Target, the thiamine biosynthesis protein ThiS from Filimonas: MQVQINHQSFSLPEGQPASVTQLLQQAGFTGQTGIALAVNNKVVPRHLWPFHLLQQGDSITLISATQGG

Starting antibody Fv: VH: EVQLVESGAEVKKPGASVKVSCKASGYTFTDYVIHWVRQAPGQRLEWMGWIIPENGNTKYSQKFQDRVTITRDTSASTAYMELSSLRSEDTAIYYCARNDYDDSDDDIFDIEGMLAYWGQGTLVTVSS VL: QSALTQPASVSGSPGQSITISCTGTSSDFGDYYYISWFQQHPGKAPKLMLYDVSKRPSGVSSRFSGSKSGNTASLTISGLQAEDEADYYCSSNDINAIYVFGGGTKLTVL

A model of the two together, with the target as the first chain:
Amino acid sequence: MQVQINHQSFSLPEGQPASVTQLLQQAGFTGQTGIALAVNNKVVPRHLWPFHLLQQGDSITLISATQGG
Amino acid sequence: EVQLVESGAEVKKPGASVKVSCKASGYTFTDYVIHWVRQAPGQRLEWMGWIIPENGNTKYSQKFQDRVTITRDTSASTAYMELSSLRSEDTAIYYCARNDYDDSDDDIFDIEGMLAYWGQGTLVTVSS
Amino acid sequence: QSALTQPASVSGSPGQSITISCTGTSSDFGDYYYISWFQQHPGKAPKLMLYDVSKRPSGVSSRFSGSKSGNTASLTISGLQAEDEADYYCSSNDINAIYVFGGGTKLTVL
């Protein structure tokens, strides 16, 4: 399964749906804070990331909470 | 106060289906995942699946995935669990539970199984 | 293989401390296994006693404490009281929000 993170392609394992949390782990995030996230331009609250299952072609946008500052 | 109120007990014959409701109150229904968990008499708790009420997305236990359907009606703040092709071993109490979260720790990998609020349980009896 | 193993029963006298174990498979080390504990009195829904191994929800007595070492989580009840007599279940969930319960432990207060 292929998704995009900030316009960069990322591959996820076949056979089981992967959550937003699993994507972030596989993309090398290690417990960072201050990140907001949207899937297909819709914000997904952090507490729902373990439950939000990704689909083929989903577009993920990562937003740093410190970007404005 | 948070409450989950389930529908009344059901008696069904083998081969039928049952649909249990879980009406939520005291919070914003679409903000929290709802789980369904069952317990046959004298047996362990068994996780059946969950639903994200905001978008209707579900995940099912492998044991139940061929027979269970979890849905919701956001205008009624109500989740539903339907189990088809009932057998005698499906006789159990069926619970809904809300998946809470602890936002005092903002680590992105802090995945919590906080089933803090439970419905009162719905007895489904399957007998010939 | 994700079975959680608990002893079938434990017992203690009022005022004692008791510990209930919950053991998972050795193939999954830790960072993504979140352990909860539930108390269930007869005819009642389960009640969350601990989450994330050792954290207590509001309103749960500090007599209930939790720990984890390797693939074994433990629930300890200190100052045992008659109302603690109940069934106790552990649960775990992984990074993909897959949930499993232990087989349950009947606590008898003698």
């Amino acid at each position: 399964m292929q998704v995009q993170i900030n316009h960069q392609s990322f591959s996820l394992p076949e056979g089981q749906p992967a959550s937003v949390t699993q994507l972030l782990q596989q993309a090398g995030f290690t417990g960072q804070t201050g990140i907001a996230l949207a899937v297909n331009n819709k914000v997904v609250p952090r507490h729902l990331w373990p439950f939000h299952l990704l689909q083929q072609g989903d577009s993920i946008t990562l937003i740093s909470a410190t970007q404005g500052g | 106060e948070v409450q989950l109120v389930e529908s009344g007990a059901e008696v069904k014959k083998p081969g039928a289906s049952v649909k249990v409701s879980c009406k939520a109150s005291g919070y914003t229904f679409t903000d929290y995942v709802i789980h369904w968990v069952r317990q046959a008499p004298g047996q362990r708790l068994e996780w059946m699946g969950w639903i994200i009420p905001e978008n209707g997305n579900t995940k099912y236990s492998q044991k139940f995935q061929d027979r269970v359907t979890i849905t919701r009606d956001t205008s009624a703040s109500t989740a539903y669990m339907e189990l088809s092709s009932l057998r005698s071993e499906d006789t159990a109490i069926y619970y809904c539970a809300r998946n809470d979260y602890d936002d005092s720790d903002d680590d992105i990998f802090d995945i919590e199984g906080m089933l803090a609020y439970w419905g009162q349980g719905t007895l489904v009896t399957v007998s010939s | 293989q994700s079975a959680l193993t608990q002893p079938a029963s434990v017992s203690g006298s009022p005022g004692q401390s008791i510990t209930i174990s919950c053991t998972g498979t050795s193939s999954d080390f830790g960072d993504y296994y979140y352990i909860s504990w539930f108390q269930q009195h007869p005819g009642k829904a389960p009640k969350l006693m601990l989450y994330d191994v050792s954290k207590r929800p509001s309103g749960v007595s500090s007599r209930f404490s939790g720990s984890k070492s390797g693939n074994t989580a433990s629930l300890t009840i200190s100052g045992l009281q008659a109302e603690d007599e109940a069934d106790y279940y552990c649960s775990s969930n992984d990074i993909n929000a897959i949930y499993v319960f232990g087989g349950g432990t009947k606590l008898t207060v003698l």

The site includes the target's helical residues Thr21, Gln22, Leu24 and Gln25, a loop from Phe29 to Thr33, and a second helical stretch from Arg46 to Phe51, followed by His52 and Leu53. Antibody residues are marked HC (heavy chain) or LC (light chain) and numbered sequentially along each chain; unmarked residues belong to the target.

All structures and binding effects here are computed, and none is measured. Each design is compared with the baseline, the best design so far.

## Design 1

Problem: HC Asn99, in CDR-H3, rests against Phe51. What does HC N99V do?

Solution: Predicted binding is greatly reduced. No reliable bound structure emerges. Valine might seem a natural partner for an aromatic ring, but asparagine's shape or polar amide may be needed to support the loop.

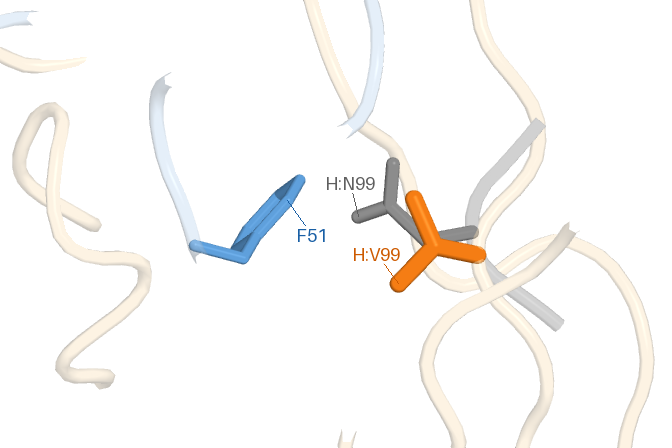
HC N99V near Phe51, with the old side chain gray, the new one orange and target residues blue. In every panel, a dashed line is a polar contact in that particular model; the text follows the consensus of the predictions, so the two can differ.

## Design 2

Problem: What follows from combining HC T58V and D107L with LC I95F and A97N?

Solution: The set is predicted to be very damaging, and its placement on the target is uncertain. The HC positions only graze the target, whereas LC Ile95 lies against Thr21, Gln22 and Gln25, and LC Ala97 against Phe51. Larger side chains may crowd these spots, though no swap is isolated.

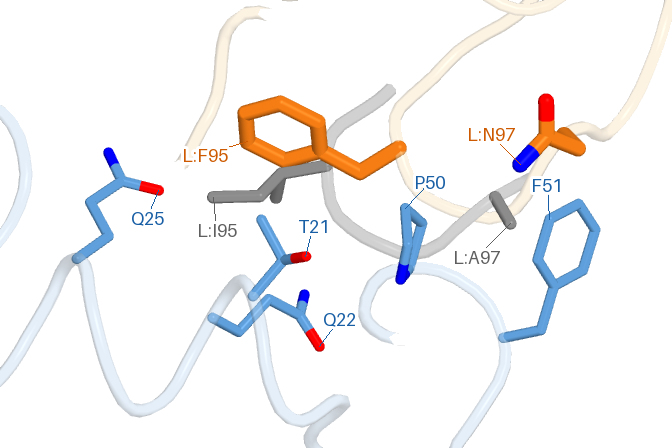
LC I95F and A97N near Thr21, Gln22, Gln25, Pro50 and Phe51.

## Design 3

Problem: How does the antibody fare with HC D31N, N99R, I108Y and F109I?

Solution: It is predicted to bind far more weakly. No convincing complex forms. The swaps disturb a Phe51 neighbour, a backbone partner of His47, and the hydrophobic CDR-H3 pair covering Leu24 and Phe29, so several causes are possible.

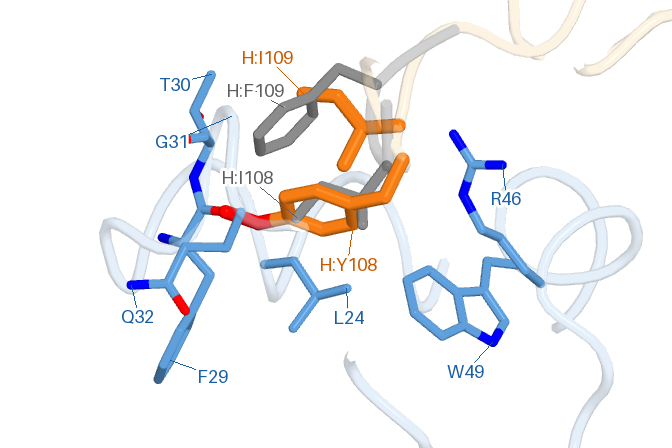
HC I108Y and F109I near Leu24, Phe29, Thr30 and Trp49.

## Design 4

Problem: HC Tyr101 lies against His47. What is the effect of HC Y101S?

Solution: The swap is predicted to impair binding. Serine still reaches His47, and nearby contacts rearrange, with backbone hydrogen bonds lost from HC Asp106 to Arg46 and from LC Ile95 to Ser19. Its small side chain probably covers histidine less well than tyrosine's ring.

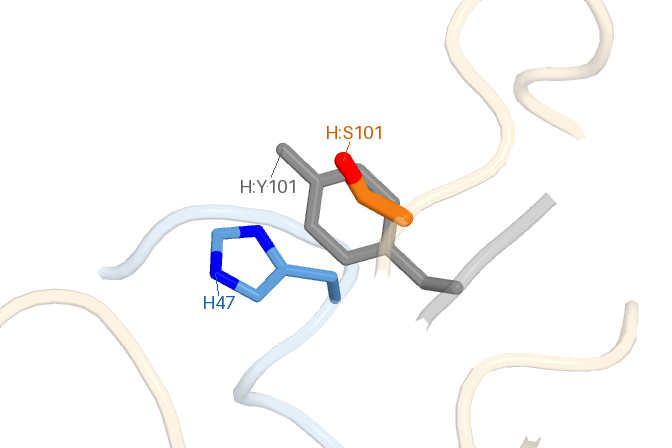
HC Y101S beside His47.

## Design 5

Problem: HC Val33, in CDR-H1, meets Phe51. What happens with the slightly larger HC V33I?

Solution: Predicted binding is reduced. Isoleucine keeps Phe51 and adds Leu48, while LC Ile95 loses its bond to Ser19. The extra bulk may shift the fit around Phe51.

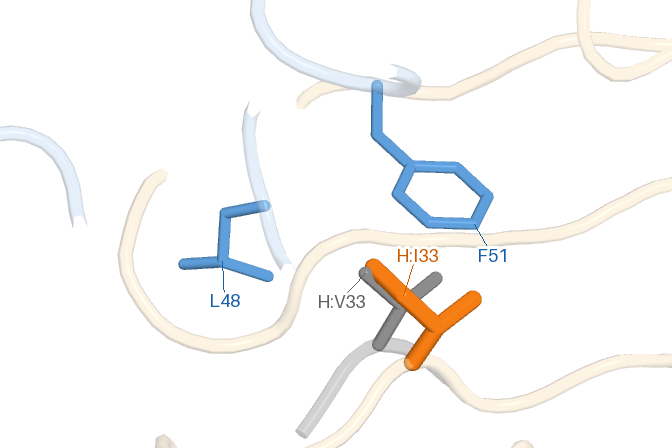
HC V33I near Leu48 and Phe51.

## Design 6

Problem: What do HC I52Y, N99E, D105S and I108P do together?

Solution: They are predicted to be harmful. HC Tyr52 extends from Phe51 to Leu48 and His52, and HC Ser105 retains the backbone bond to Arg46. However, HC Glu99 only brushes Phe51, and HC Pro108 gives up isoleucine's close fit with Leu24, Phe29 and Trp49. These losses may outweigh the gains.

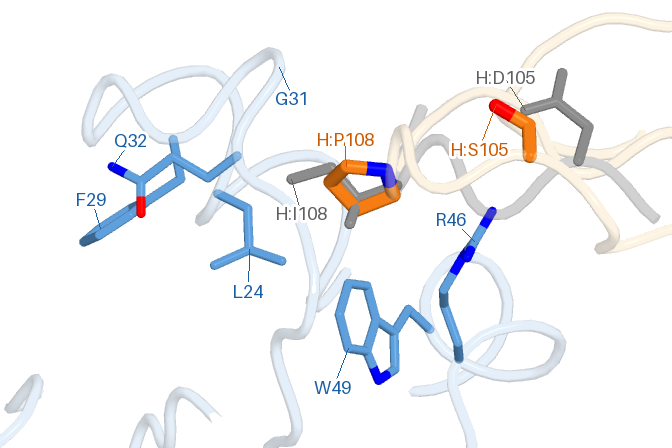
HC I108P and D105S near Leu24, Phe29, Arg46 and Trp49.

## Design 7

Problem: HC Tyr32, in CDR-H1, has no consistent target contact. Does HC Y32M matter?

Solution: It is predicted to be advantageous and joins the baseline. Methionine only grazes His47, too little to explain the gain. A flexible side chain may let neighbouring loops settle more comfortably.

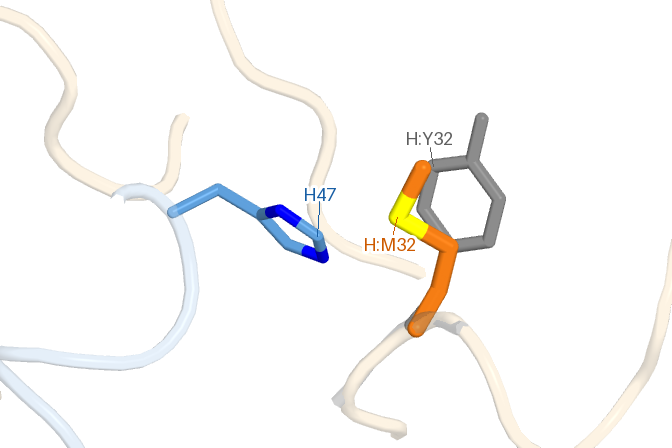
HC Y32M near His47.

## Design 8

Problem: HC Y101H puts a different ring against His47. How does it compare?

Solution: This design is predicted to bind more weakly. The His47 contact persists and CDR-H3 picks up Gly31, but hydrogen bonds from HC Asp106 to Arg46 and from CDR-L3 to Ser19 disappear. Both histidine and serine fall short here, suggesting that tyrosine's larger surface matters.

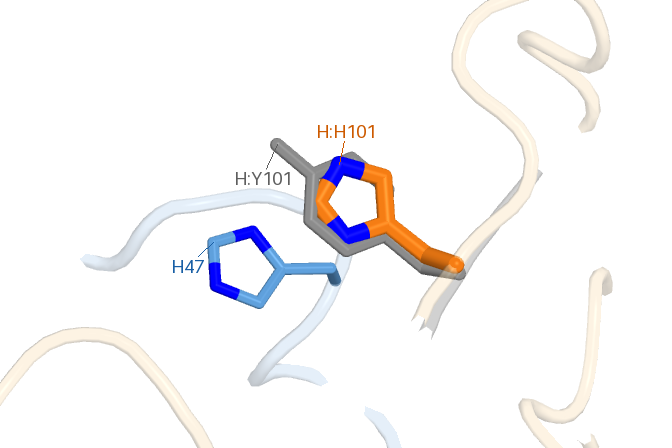
HC Y101H beside His47.

## Design 9

Problem: What results from HC N55L, D103E and D105S together with LC N96T?

Solution: Predicted binding is improved, and all four swaps enter the baseline. HC Leu55 lays a hydrophobic side chain on His52, where asparagine had no lasting contact. Nearby, HC Asn57 now touches Leu53 and hydrogen-bonds to its backbone. HC Ser105 keeps the backbone bond to Arg46, while HC Glu103 makes no stable contact. LC Thr96 gives up hydrogen bonds to Ser19 and Gln22.

A closer CDR-H2 fit plausibly outweighs the losses, although credit cannot go to any one swap.

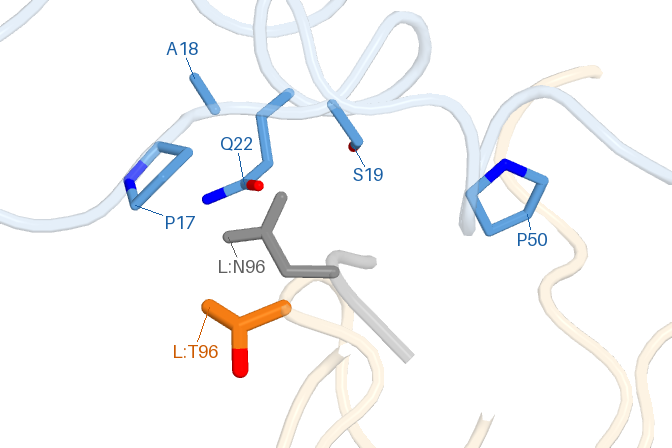
LC N96T near Ser19 and Gln22.

## Design 10

Problem: What does exchanging an amide for a carboxylate, HC N57D, do in CDR-H2?

Solution: It is predicted to be damaging. The hydrogen bond to Leu53's backbone disappears, and only a glancing contact remains. Asparagine can donate a hydrogen bond to a backbone carbonyl and charged aspartate cannot, which likely explains the difference.

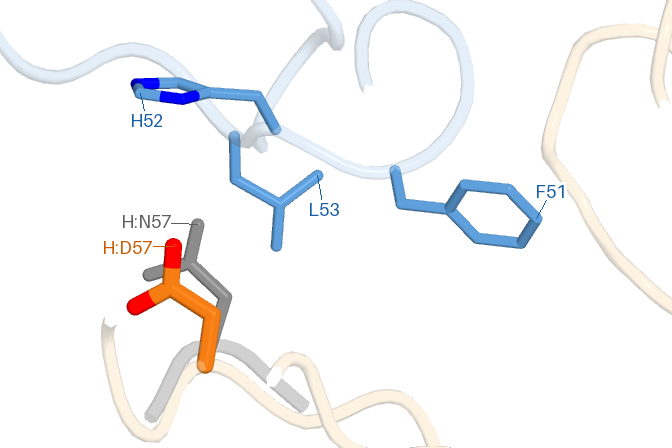
HC N57D near Phe51, His52 and Leu53.

## Design 11

Problem: How do HC V33W, I108L and F109S fare alongside LC A97V?

Solution: Predicted binding is sharply reduced, with no dependable binding position. Tryptophan and valine add bulk beside Phe51, while serine removes the ring spanning Thr21, Leu24, Gln25, Phe29 and Thr30. Either crowding or lost hydrophobic cover could be responsible.

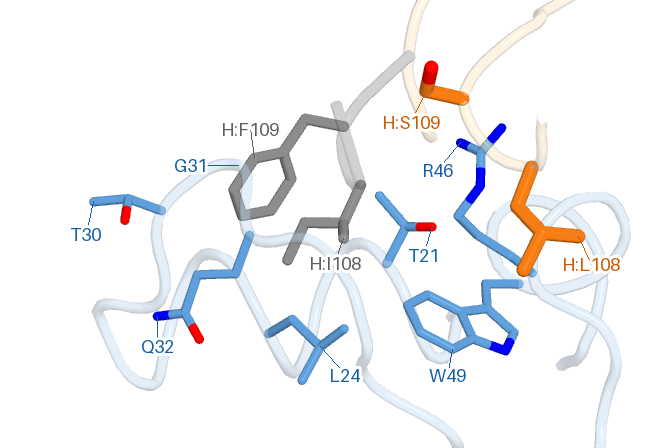
HC I108L and F109S, overlaid on the baseline's bound position, near Thr21, Leu24, Thr30 and Trp49.

## Design 12

Problem: What is the outcome of HC V33L, L55K, D107S and F109E?

Solution: The combination is predicted to impair binding severely. The bound arrangement is unresolved. Charges replace the hydrophobic groups facing His52 and the Leu24–Phe29 patch, and burying a charge is costly. The other swaps, beside Phe51 and at a backbone partner of Arg46, may contribute too.

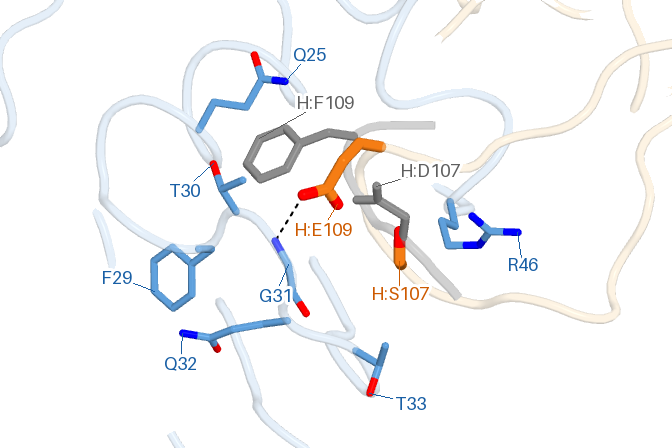
HC F109E and D107S near Gln25, Phe29, Thr30 and Arg46.

## Design 13

Problem: HC S105E places a negative charge near Arg46. What changes?

Solution: Predicted binding is essentially unchanged, so the baseline keeps serine. Glutamate makes the same backbone bond to Arg46 without a salt bridge. Aspartate, serine and glutamate all support this bond, so the side chain seems secondary.

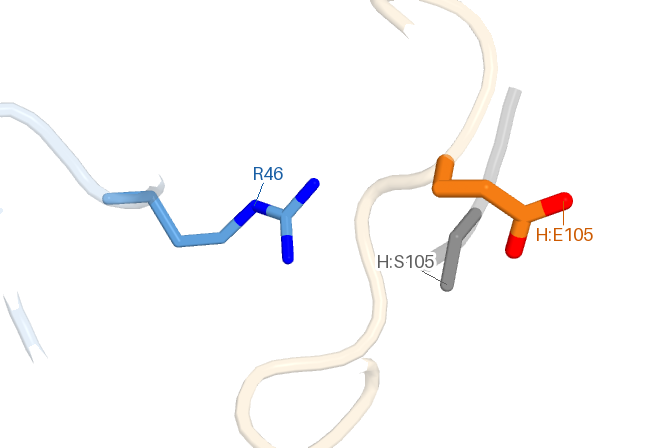
HC S105E beside Arg46.

## Design 14

Problem: HC Ile108 now sits against Thr30, Gly31 and Trp49. What does HC I108Y do by itself?

Solution: The swap is predicted to be harmful. Tyrosine additionally reaches Leu24, Phe29 and Gln32, and hydrogen-bonds to the backbone of Phe29 and Thr30. Across the interface, though, HC Asn57 no longer presses on Leu53. The larger ring may displace the antibody, so added contacts need not mean a better fit.

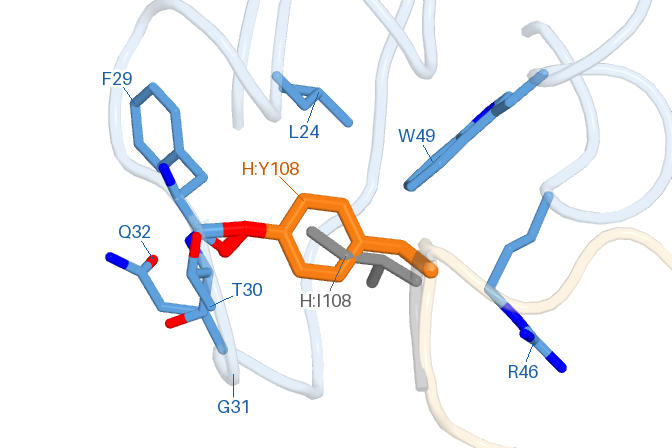
HC I108Y near Leu24, Phe29, Thr30, Gly31, Gln32 and Trp49.

## Design 15

Problem: LC Ile95, in CDR-L3, faces polar Thr21, Gln22 and Gln25. How does LC I95Q fare?

Solution: The antibody is predicted to bind much more weakly. Glutamine hydrogen-bonds to Gln25 but leaves Thr21 and Gln22, and HC Asn57 loses its hold on Leu53. Polar side chains also have nonpolar carbons, and isoleucine's fit against these seems worth more than the new bond.

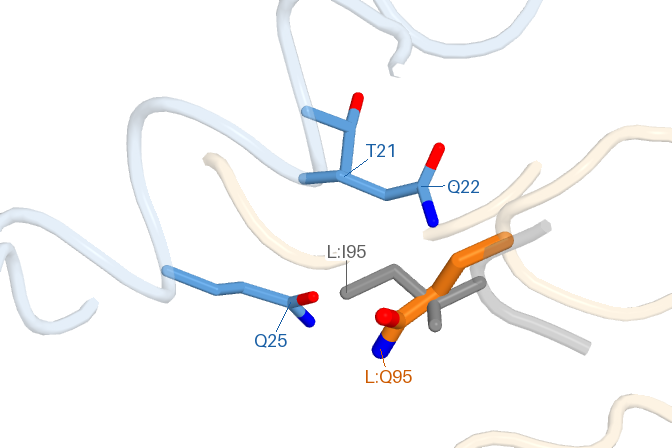
LC I95Q near Thr21, Gln22 and Gln25.

## Design 16

Problem: What happens when HC I52A, I108L and F109I accompany LC Y32E?

Solution: The set is predicted to be tolerated, with no clear gain, and is not kept. HC Ala52 leaves Leu48, and LC Glu32 weakens the contact with Gln25. HC Leu108 meets Phe29, Gln32, Ile35 and Trp49, while HC Ile109 retains Thr21, Leu24 and Thr30. HC Asp110 gains a salt bridge with Arg46. Gains may offset losses, and the CDR-H3 pair appears to allow some hydrophobic alternatives.

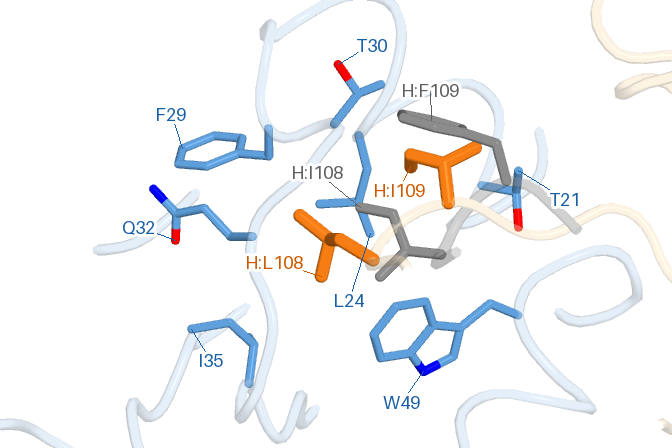
HC I108L and F109I near Thr21, Leu24, Phe29, Ile35 and Trp49.

## Design 17

Problem: What do HC V33A, L55Q, Y101L and D106T do as a group?

Solution: They are predicted to be highly damaging. No trustworthy complex emerges. The original residues contact Phe51, His52, His47 and Thr33, respectively. Shrinking or reshaping so many supports may undo the fit, but their separate effects are unknown.

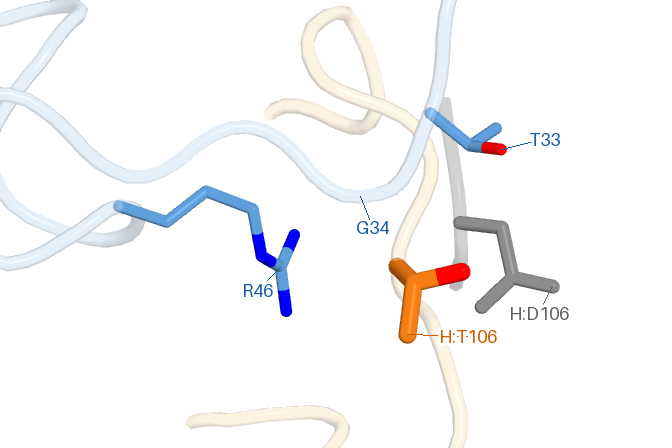
HC D106T near Thr33, Gly34 and Arg46.

## Design 18

Problem: HC Ile52, in CDR-H2, now leans on Leu48. What does its isomer do in HC I52L?

Solution: The swap is predicted to improve binding and is kept. Leucine touches Phe51 and His52 as well as Leu48, and HC Asn57 adds a hydrogen bond to Phe51's backbone. Branching farther from the main chain probably suits this surface. Tyrosine reached the same residues in design 6, but its companion swaps prevent a direct comparison.

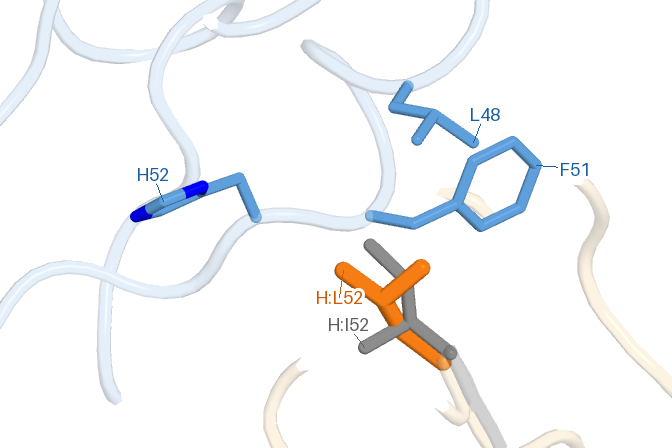
HC I52L near Leu48, Phe51 and His52.

## What the predictions favor

Design 18 is the best overall. It carries HC Y32M, I52L, N55L, D103E and D105S with LC N96T, has a confidently modelled interface, and is predicted to bind far more tightly than the starting antibody.

Final sequence: VH: EVQLVESGAEVKKPGASVKVSCKASGYTFTDMVIHWVRQAPGQRLEWMGWILPELGNTKYSQKFQDRVTITRDTSASTAYMELSSLRSEDTAIYYCARNDYDESSDDIFDIEGMLAYWGQGTLVTVSS VL: QSALTQPASVSGSPGQSITISCTGTSSDFGDYYYISWFQQHPGKAPKLMLYDVSKRPSGVSSRFSGSKSGNTASLTISGLQAEDEADYYCSSNDITAIYVFGGGTKLTVL

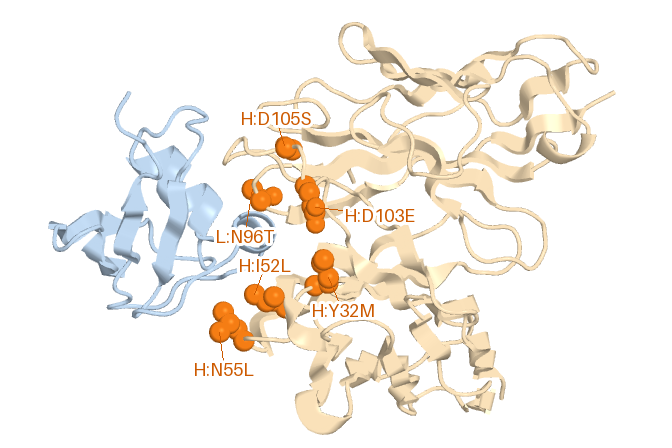
The final complex, with the target pale blue, the antibody pale orange and side chains changed from the start as orange spheres.

The predictions favor a close hydrophobic fit around Leu48, Phe51, His52 and Leu53. HC Val33, Trp50, Leu52 and Leu55 provide it with LC Ala97, while HC Asn57 supplies an amide for hydrogen bonds to the target backbone. Nearby, they favor asparagine at HC 99, tyrosine at HC 101 against His47, and methionine at HC 32.

The patch around Leu24, Phe29 and Trp49 suits hydrophobic residues at HC 108 and 109, with some freedom of shape. Thr21 and Gln25 suit isoleucine at LC 95. Arg46 is held through backbone bonds at HC 105 and 107, with no need for an acid at HC 105. HC Glu54 keeps a salt bridge with Lys42 throughout the comparison of start and finish.

The predictions argue against extra bulk at HC 33, valine at HC 99, smaller polar residues at HC 101, aspartate at HC 57, tyrosine at HC 108 and glutamine at LC 95. Less certainly, they also disfavor polar or charged residues at HC 109. On this target, a new contact appears useful only when the rest of the interface keeps its fit.